The target is the ATP synthase epsilon chain from Mycoplasmopsis.

Target sequence: MINRKTTYLKITTLQEIFFEGPVKSVTLRTKAGGAICLQPNRTPFFSTIDICELTINTPRDKDYKICSIGGGLVYADASNINIITDDIIFGKNINIERAKIDRDFALAQLEKFRDTKEEVQYEIKLRKALNRIDVYNRNNN

Starting minibinder sequence: DDESMPRFLAVAQKVLVAAVYGGDDEMTINTDGISVRVVVDYDDDDVRRLRLLIKLLKKEVKREERRRRRR

A model of the two together, with the target as the first chain:
């Protein structure tokens, strides 16, 4: 029986490998199951990722990282965590002024397109912008 | 595990099928003798987004396969 202290995380976007390396844990929110902490030595697991904060390791670790993720897919097993996403950014790289502009735009569009099919897309844009603002504040406070 | 990414893709493709038919929030998918616990939520736009993400995943699986062949 192998009892690993780390698991190997790989986060891939359309353009690049966003992050790759050994980690102690990844914490994120699933769309169906809420917050989950993925650690080594777990049984195979798959989920969809909500618009959420994604953290690598814990705040007490020197290599702690915080990200805003706008959705994705995750697979984890005893020794690997693999994430595929088209929307992720480190908290330190968030442009807070742009995130606030995106929030305000989405709010205006939601009011304009209330009770239309287009409302869903602006709800998602709003949630992504709010998530980036929240992650920025947690990373830079 | 060399098989982690191919398994990820295989499970993702089965989840896409379930999303079309409104499958359960939790299920177990067996692939190559491995049982994978799946916890998902199916929204109206999830099928389109799943297809996009699966395209990305396919690219990454192919990239890893090429790396192994060159070794």
């Amino acid at each position: 029986m192998i009892n690993r202290k780390t698991t190997y995380l790989k986060i891939t976007t359309l353009q690049e490998i966003f992050f790759e390396g050994p980690v102690k844990s990844v914490t994120l929110r699933t769309k169906a199951g809420g917050a989950i902490c993925l650690q080594p030595n777990r049984t195979p697991f798959f989920s969809t990722i909500d618009i959420c904060e994604l953290t690598i390791n814990t705040p007490r670790d020197k290599d702690y990282k915080i990200c805003s993720i706008g959705g994705g897919l995750v697979y984890a097993d005893a020794s690997n965590i693999n994430i595929i996403t088209d929307d992720i950014i480190f908290g330190k790289n968030i442009n807070i002024e742009r995130a606030k502009i995106d929030r305000d735009f989405a709010l205006a569009q939601l009011e304009k397109f209330r009770d239309t099919k287009e409302e869903v897309q602006y709800e998602i844009k709003l949630r992504k912008a709010l998530n980036r603002i929240d992650v920025y504040n947690r990373n830079n406070n | 595990d060399d098989e982690s990414m191919p398994r990820f893709l295989a499970v993702a493709q089965k989840v896409l099928v379930a999303a079309v038919y409104g499958g359960d929030d939790e299920m177990t998918i067996n692939t190559d003798g491995i049982s994978v616990r799946v916890v998902v939520d199916y929204d109206d736009d999830d099928v389109r987004r799943l297809r996009l993400l699966i395209k990305l995943l396919k690219k990454e699986v192919k990239r890893e396969e090429r790396r192994r062949r060159r070794r």

All structures here are predictions, and every binding outcome is computed from them rather than measured.

## Trial 1: Arg49

Arg49, in the binder's second helix, makes no consistent contact with the target, so what does p.Arg49Leu do? Predicted affinity is higher, and this design becomes the baseline. Leu49 only grazes the target's Asp86, while binder Asp1 gains a backbone hydrogen bond to target Asn80 and binder Phe8 reaches target Ile83. The benefit may come from removing a long, positively charged side chain more than from anything leucine touches.

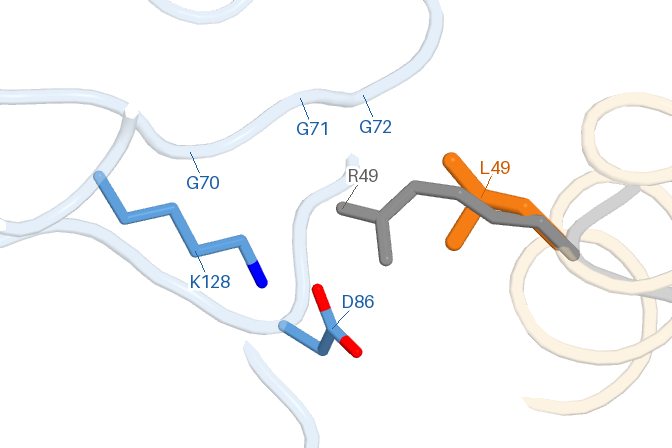
The p.Arg49Leu site near target Gly70, Gly71, Gly72, Asp86 and Lys128, with the old side chain gray, the new one orange and target residues blue. The close-ups each come from a single predicted structure, whose polar contacts are dashed; only those that persist from model to model count as bonds in the text.

## Trial 2: Val38

Val38, on the binder's second strand, rests against target Phe46. How does the interface respond to p.Val38Asp? The modelled interaction gets weaker, and the baseline stays. Asp38 loses Phe46 and merely brushes target Ala32, and the salt bridge between binder Arg7 and target Asp77 disappears. A carboxylate is probably a poor substitute for a nonpolar group beside an aromatic ring.

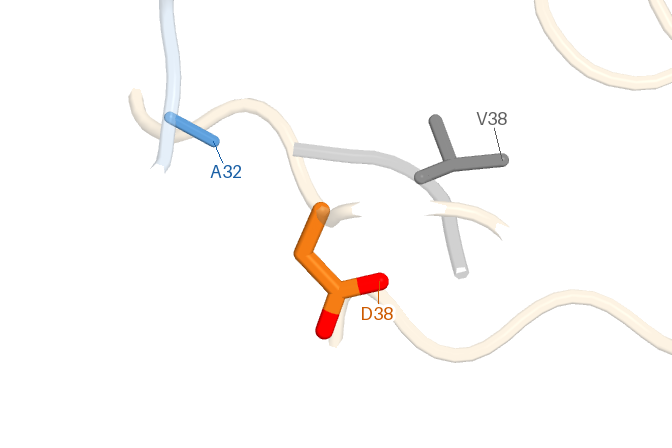
The p.Val38Asp site and target Ala32, with the old binder superimposed on the new pose.

## Trial 3: Leu52

In the binder's second helix, Leu52 lightly touches target Asp86. What happens when p.Leu52Lys offers the opposite charge? Predicted binding is about the same, so the mutation is not kept. Lys52 does form a salt bridge with Asp86, but the attraction may only repay the cost of drawing both charges away from water.

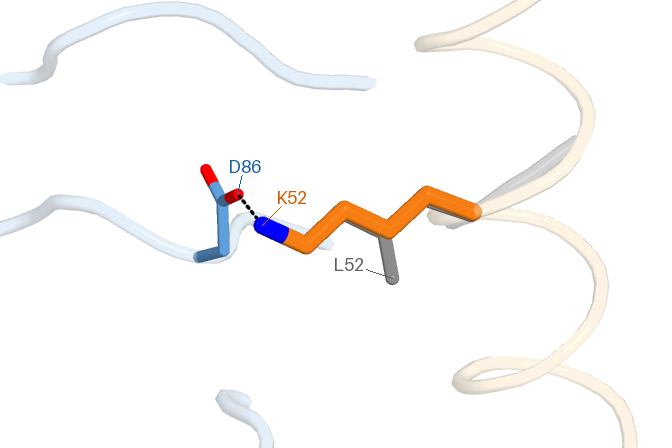
The p.Leu52Lys site beside target Asp86.

## Trial 4: Arg37

The binder's strand residue Arg37 makes backbone hydrogen bonds with target Pro44 and Phe46, and its charge lies near target Arg42. What follows from p.Arg37Tyr? Predicted affinity holds level, as does the baseline. Tyr37 removes the like-charge pairing, contacts target Phe45 and keeps the backbone bonds, which suggests that the main chain matters most here.

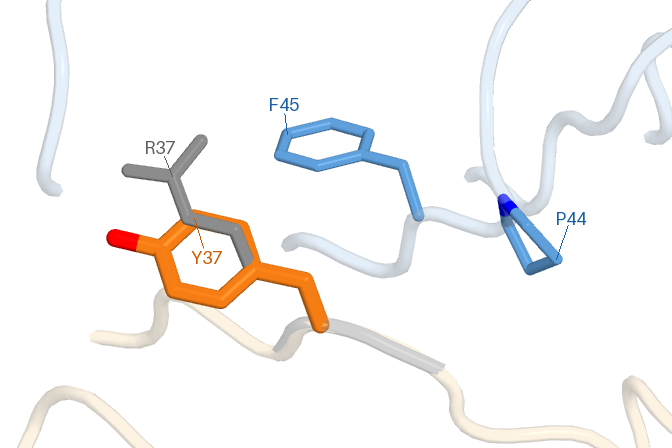
The p.Arg37Tyr site with target Pro44 and Phe45.

## Trial 5: Asp41

Asp41 sits in a binder loop against target Ala32. Does reversing its charge with p.Asp41Lys matter? The modelled interaction is essentially unchanged, and the mutation is set aside. Lys41 touches Ala32 too, so this contact seems indifferent to charge.

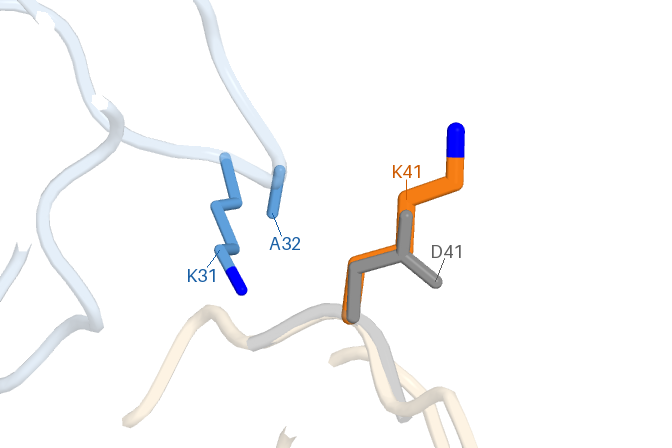
The p.Asp41Lys site near target Lys31 and Ala32.

## Trial 6: Phe8

From the binder's first helix, Phe8 contacts target Phe46, Leu73, Val74, Tyr75, Asn82, Ile83 and Ile84. How does p.Phe8Leu fare? Predicted binding is much weaker, and the baseline keeps Phe8. Leu8 retains Phe46, Tyr75 and Asn82 but loses the rest, and binder Ser4 lets go of target Asn80 and Asn82. Leucine is hydrophobic, yet it apparently cannot fill the space that the broad ring occupies.

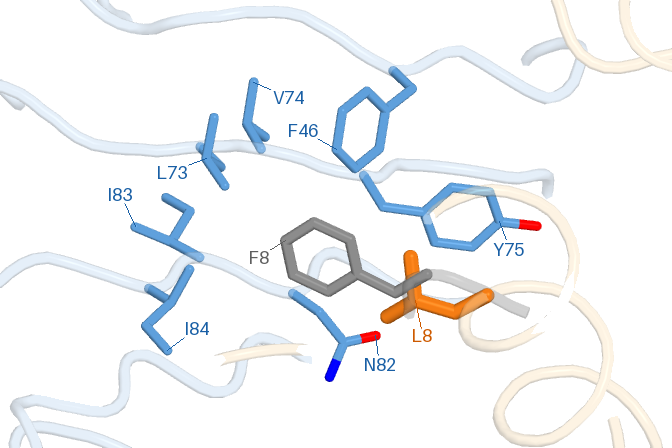
The p.Phe8Leu site among target Phe46, Leu73, Val74, Tyr75, Asn82, Ile83 and Ile84.

## Trial 7: Asp46

The binder's Asp46, in its second helix, lies against target Lys31 and forms a salt bridge with it. What is the effect of p.Asp46Ser? This variant is a better predicted binder and becomes the baseline, retaining Leu49. Ser46 has no lasting target contact, but its neighbours rearrange: binder Asp43 pairs with Lys31, Asp41 touches that same lysine, and Asp45 reaches target Ile124. The smaller, neutral residue may let this acidic stretch settle more comfortably.

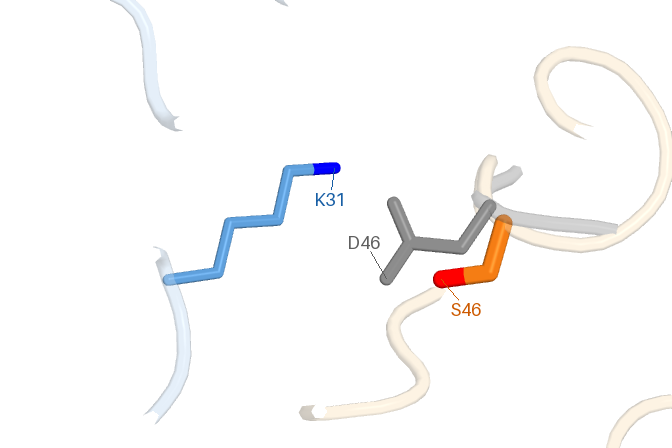
The p.Asp46Ser site beside target Lys31.

## Trial 8: Ile34

Ile34, on the binder's second strand, leans on target Pro44. What comes of shortening it with p.Ile34Val? Predicted affinity hardly moves, so Ile34 stays. Val34 still reaches Pro44, suggesting that the extra carbon contributes little.

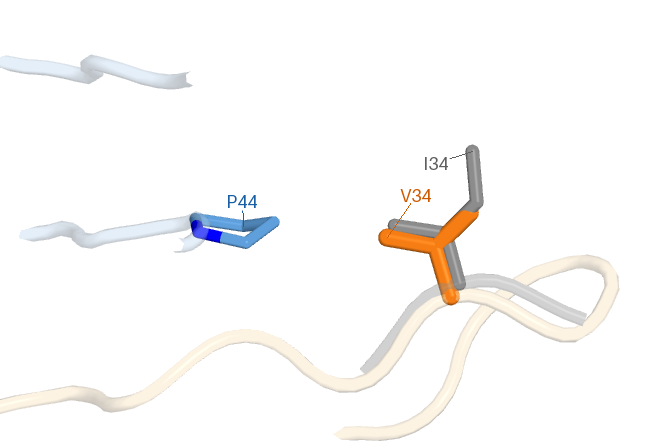
The p.Ile34Val site beside target Pro44.

## Trial 9: Leu52

In the current baseline, binder Leu52 sits against target Asp86. How does the polar replacement p.Leu52Asn compare? It is an equally good predicted binder and is not adopted. Asn52 makes no regular target contact, and binder Asp41 and Asp45 lose their contacts with target Lys31 and Ile124. Together with the lysine variant, this suggests that little depends on position 52.

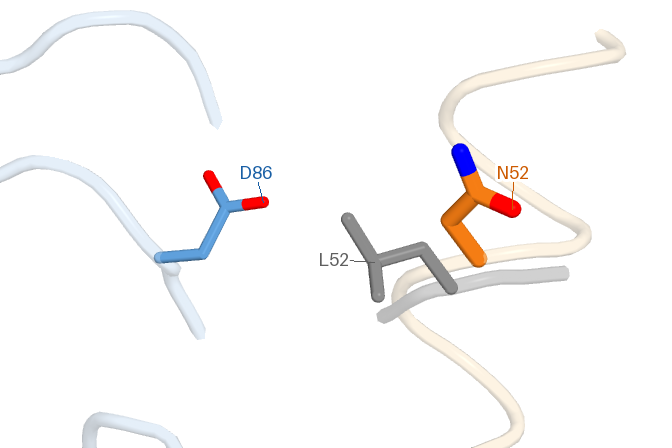
The p.Leu52Asn site near target Asp86.

## Trial 10: Val36

The binder's strand residue Val36 nestles against target Pro44, Phe45 and Tyr75. What does trimming it with p.Val36Ala do? Predicted affinity is far lower, leaving the baseline in place. Ala36 trades those partners for target Phe46, and binder Arg37 loses its backbone bond to Pro44. Valine's branched side chain likely both fills this spot and holds the strand in position.

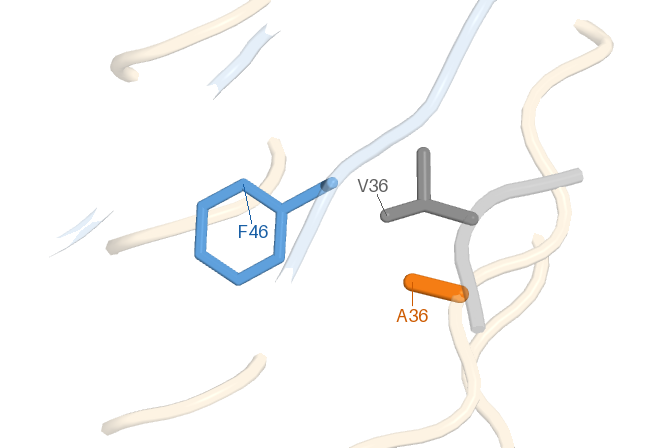
The p.Val36Ala site and target Phe46, with the old binder superimposed on the new pose.

## Trial 11: Leu49

Binder Leu49 now just skims target Lys31. What if p.Leu49Glu puts a negative charge there? Predicted binding is similar, and leucine remains. Glu49 forms a salt bridge with Lys31 while binder Asp43 loses its own, so one partner seems simply to replace another. Since glutamate serves as well as leucine, the gain in the first trial probably reflects the removal of arginine.

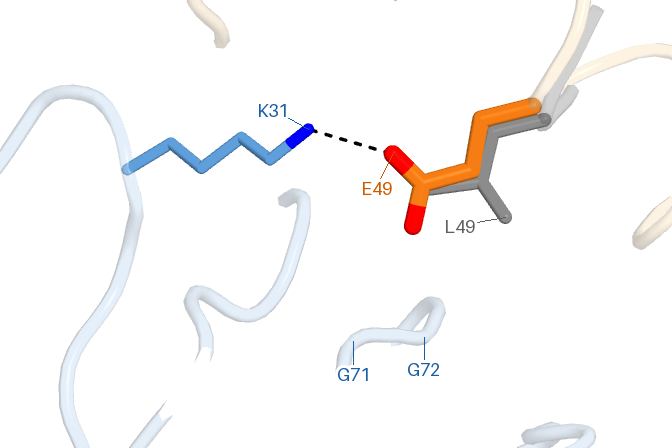
The p.Leu49Glu site with target Lys31, Gly71 and Gly72.

## Trial 12: Arg7

Arg7, in the binder's first helix, lies along target Tyr75, hydrogen bonds to it and forms a salt bridge with target Asp77. How does the charge-preserving p.Arg7Lys turn out? The mutation is expected to hurt and is dropped. Lys7 still touches Tyr75 but makes neither polar interaction. Arginine's longer reach and wide guanidinium group probably let it serve both partners at once.

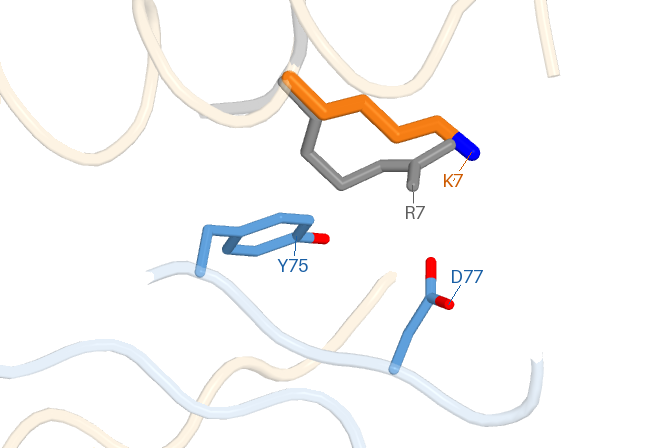
The p.Arg7Lys site with target Tyr75 and Asp77.

## Trial 13: Asp41

The binder's Asp41 currently touches target Lys31 and Ala32. Does lengthening it with p.Asp41Glu make a difference? The modelled interaction is about as strong as before, and the baseline stands. Glu41 keeps both contacts, again pointing to a tolerant loop position.

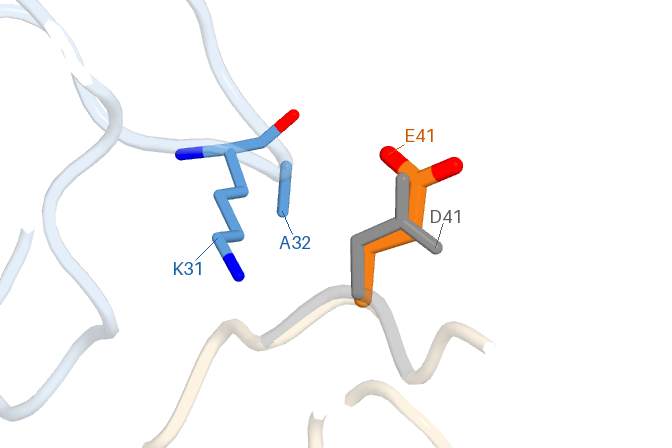
The p.Asp41Glu site with target Lys31 and Ala32.

## Trial 14: Val39

On the binder's second strand, Val39 contacts target Phe45, and its backbone hydrogen bonds to target Phe46 and Ser47. What does p.Val39Leu bring? Predicted affinity is comparable, so the mutation is not carried forward. Leu39 preserves these interactions and also touches target Ala32. There appears to be room for a larger side chain, but little reward for it.

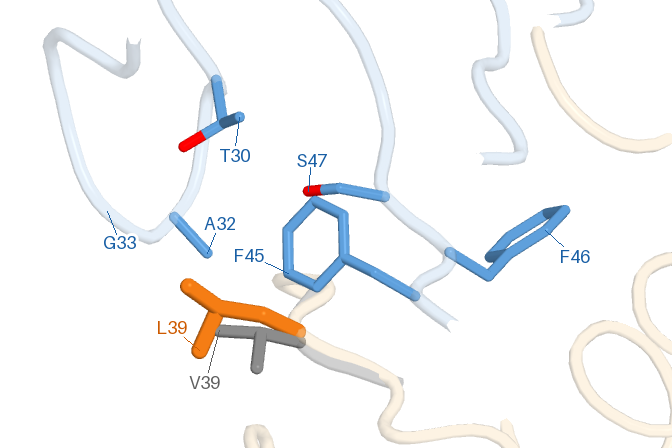
The p.Val39Leu site among target Thr30, Ala32, Gly33, Phe45, Phe46 and Ser47.

## Trial 15: Val38

Binder Val38 still rests on target Phe46. How does the larger hydrophobic residue in p.Val38Leu do? This variant is a much poorer predicted binder, and valine is retained. Leu38 loses Phe46 and only glances off target Ala32 and Thr48, while binder Val36 leaves target Pro44 and the Arg7 salt bridge breaks. With aspartate also unfavorable, the site seems to need valine's compact, branched shape as well as its nonpolar character.

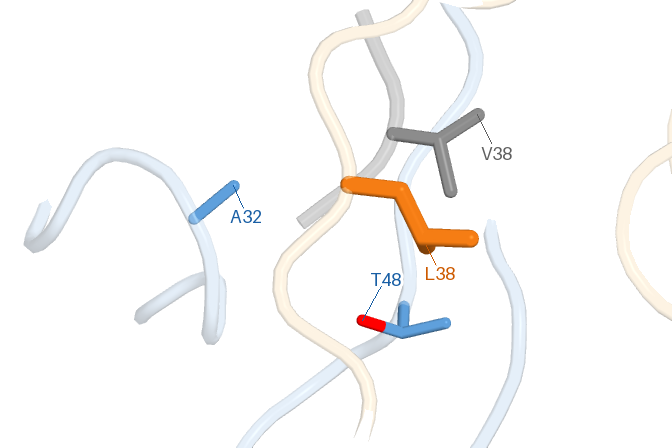
The p.Val38Leu site with target Ala32 and Thr48, the old binder superimposed on the new pose.

## Trial 16: Asp25

Asp25 lies in a binder loop with no persistent target contact. What results from p.Asp25Ser? The mutation is expected neither to help nor to hurt, and is left out. Ser25 also stays clear of the target, which likely accounts for the lack of effect.

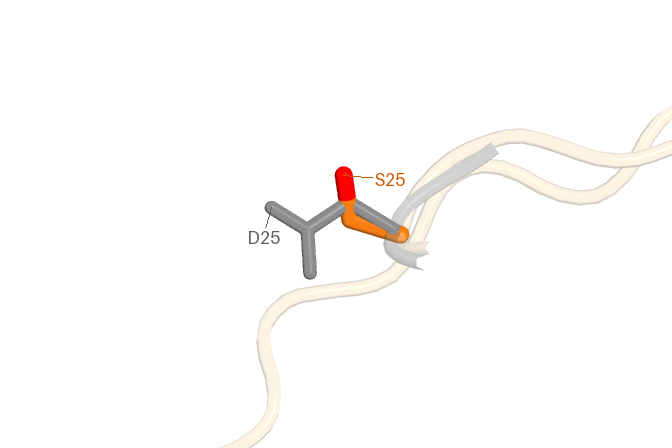
The p.Asp25Ser site, with no target residue close enough to draw.

## Trial 17: Phe8

Binder Phe8 keeps its contacts with target Phe46, Leu73 to Tyr75 and Asn82 to Ile84. What does p.Phe8Leu do now that the baseline carries Ser46? Predicted binding is again weaker, though less sharply, and Phe8 stays. Leu8 once more loses Leu73, Val74, Ile83 and Ile84. Seeing the same loss in both backgrounds supports the idea that this site needs the larger ring.

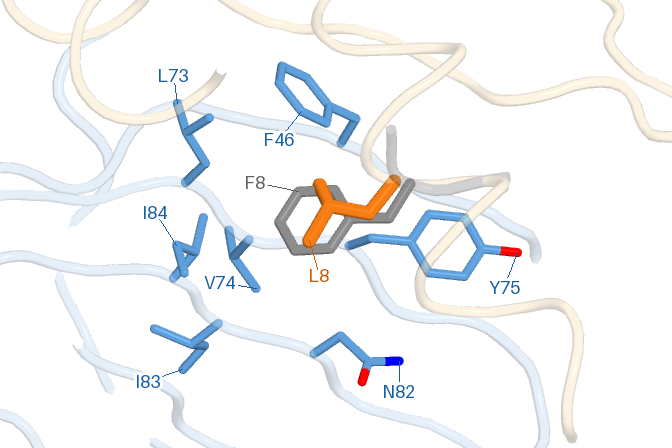
The p.Phe8Leu site among target Phe46, Leu73, Val74, Tyr75, Asn82, Ile83 and Ile84.

## Trial 18: Val15

Val15, in the binder's first helix, touches target Phe46. What does the added carbon of p.Val15Ile do? Predicted affinity is lower, and the mutation is not kept. Ile15 still touches Phe46, so the contacts do not explain the decline, though crowding is one possibility.

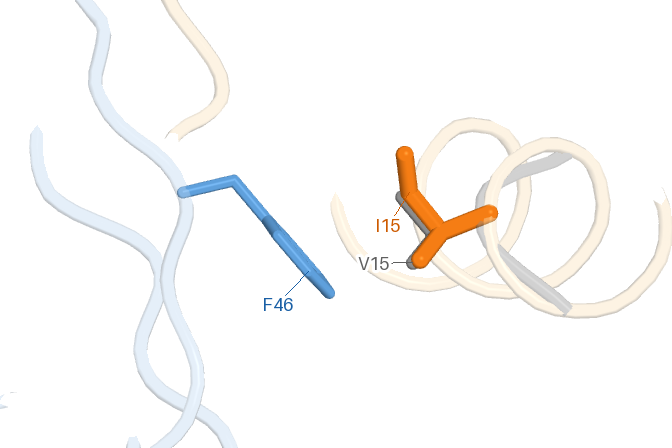
The p.Val15Ile site beside target Phe46.

## The final design and its target

The best design is the baseline from trial 7, p.Asp46Ser/p.Arg49Leu. It is a better predicted binder than the starting design, with a confidently modelled interface.

Final sequence: DDESMPRFLAVAQKVLVAAVYGGDDEMTINTDGISVRVVVDYDDDSVRLLRLLIKLLKKEVKREERRRRRR

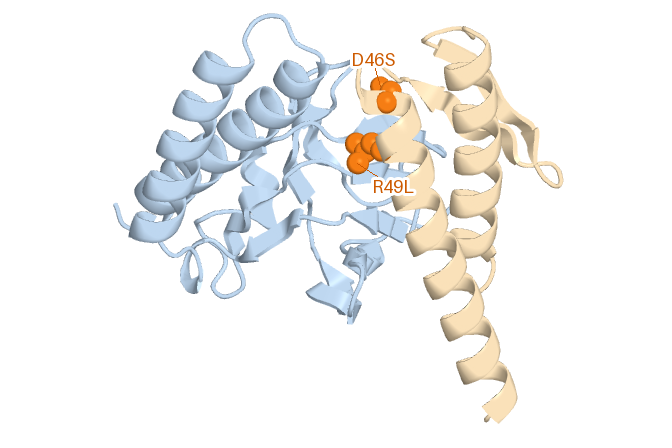
The final complex, with the target pale blue, the binder pale orange and the side chains changed from the start as orange spheres.

The predictions favor a closely fitted hydrophobic core around the target's Phe46 and Tyr75. On the binder, that means an aromatic ring at position 8, valine at 15, 36 and 38, and arginine at 7 to engage target Tyr75 and Asp77. Binder positions 37 and 39 pair with the target through their backbones and accept the side chains tried. Binder Leu53 and Leu56 also cover target Ile84, and Glu60 and Glu64 pair with target Lys10, although none of these was varied.

Near target Lys31, the predictions favor serine over aspartate at binder position 46, and leucine or glutamate in place of arginine at 49. Positions 25, 34, 41 and 52 appear forgiving, and new salt bridges at the margins bring no predicted gain by themselves. The changes expected to hurt are shrinking Phe8 or Val36, enlarging Val15 or Val38, placing an acidic side chain at 38, and exchanging Arg7 for lysine.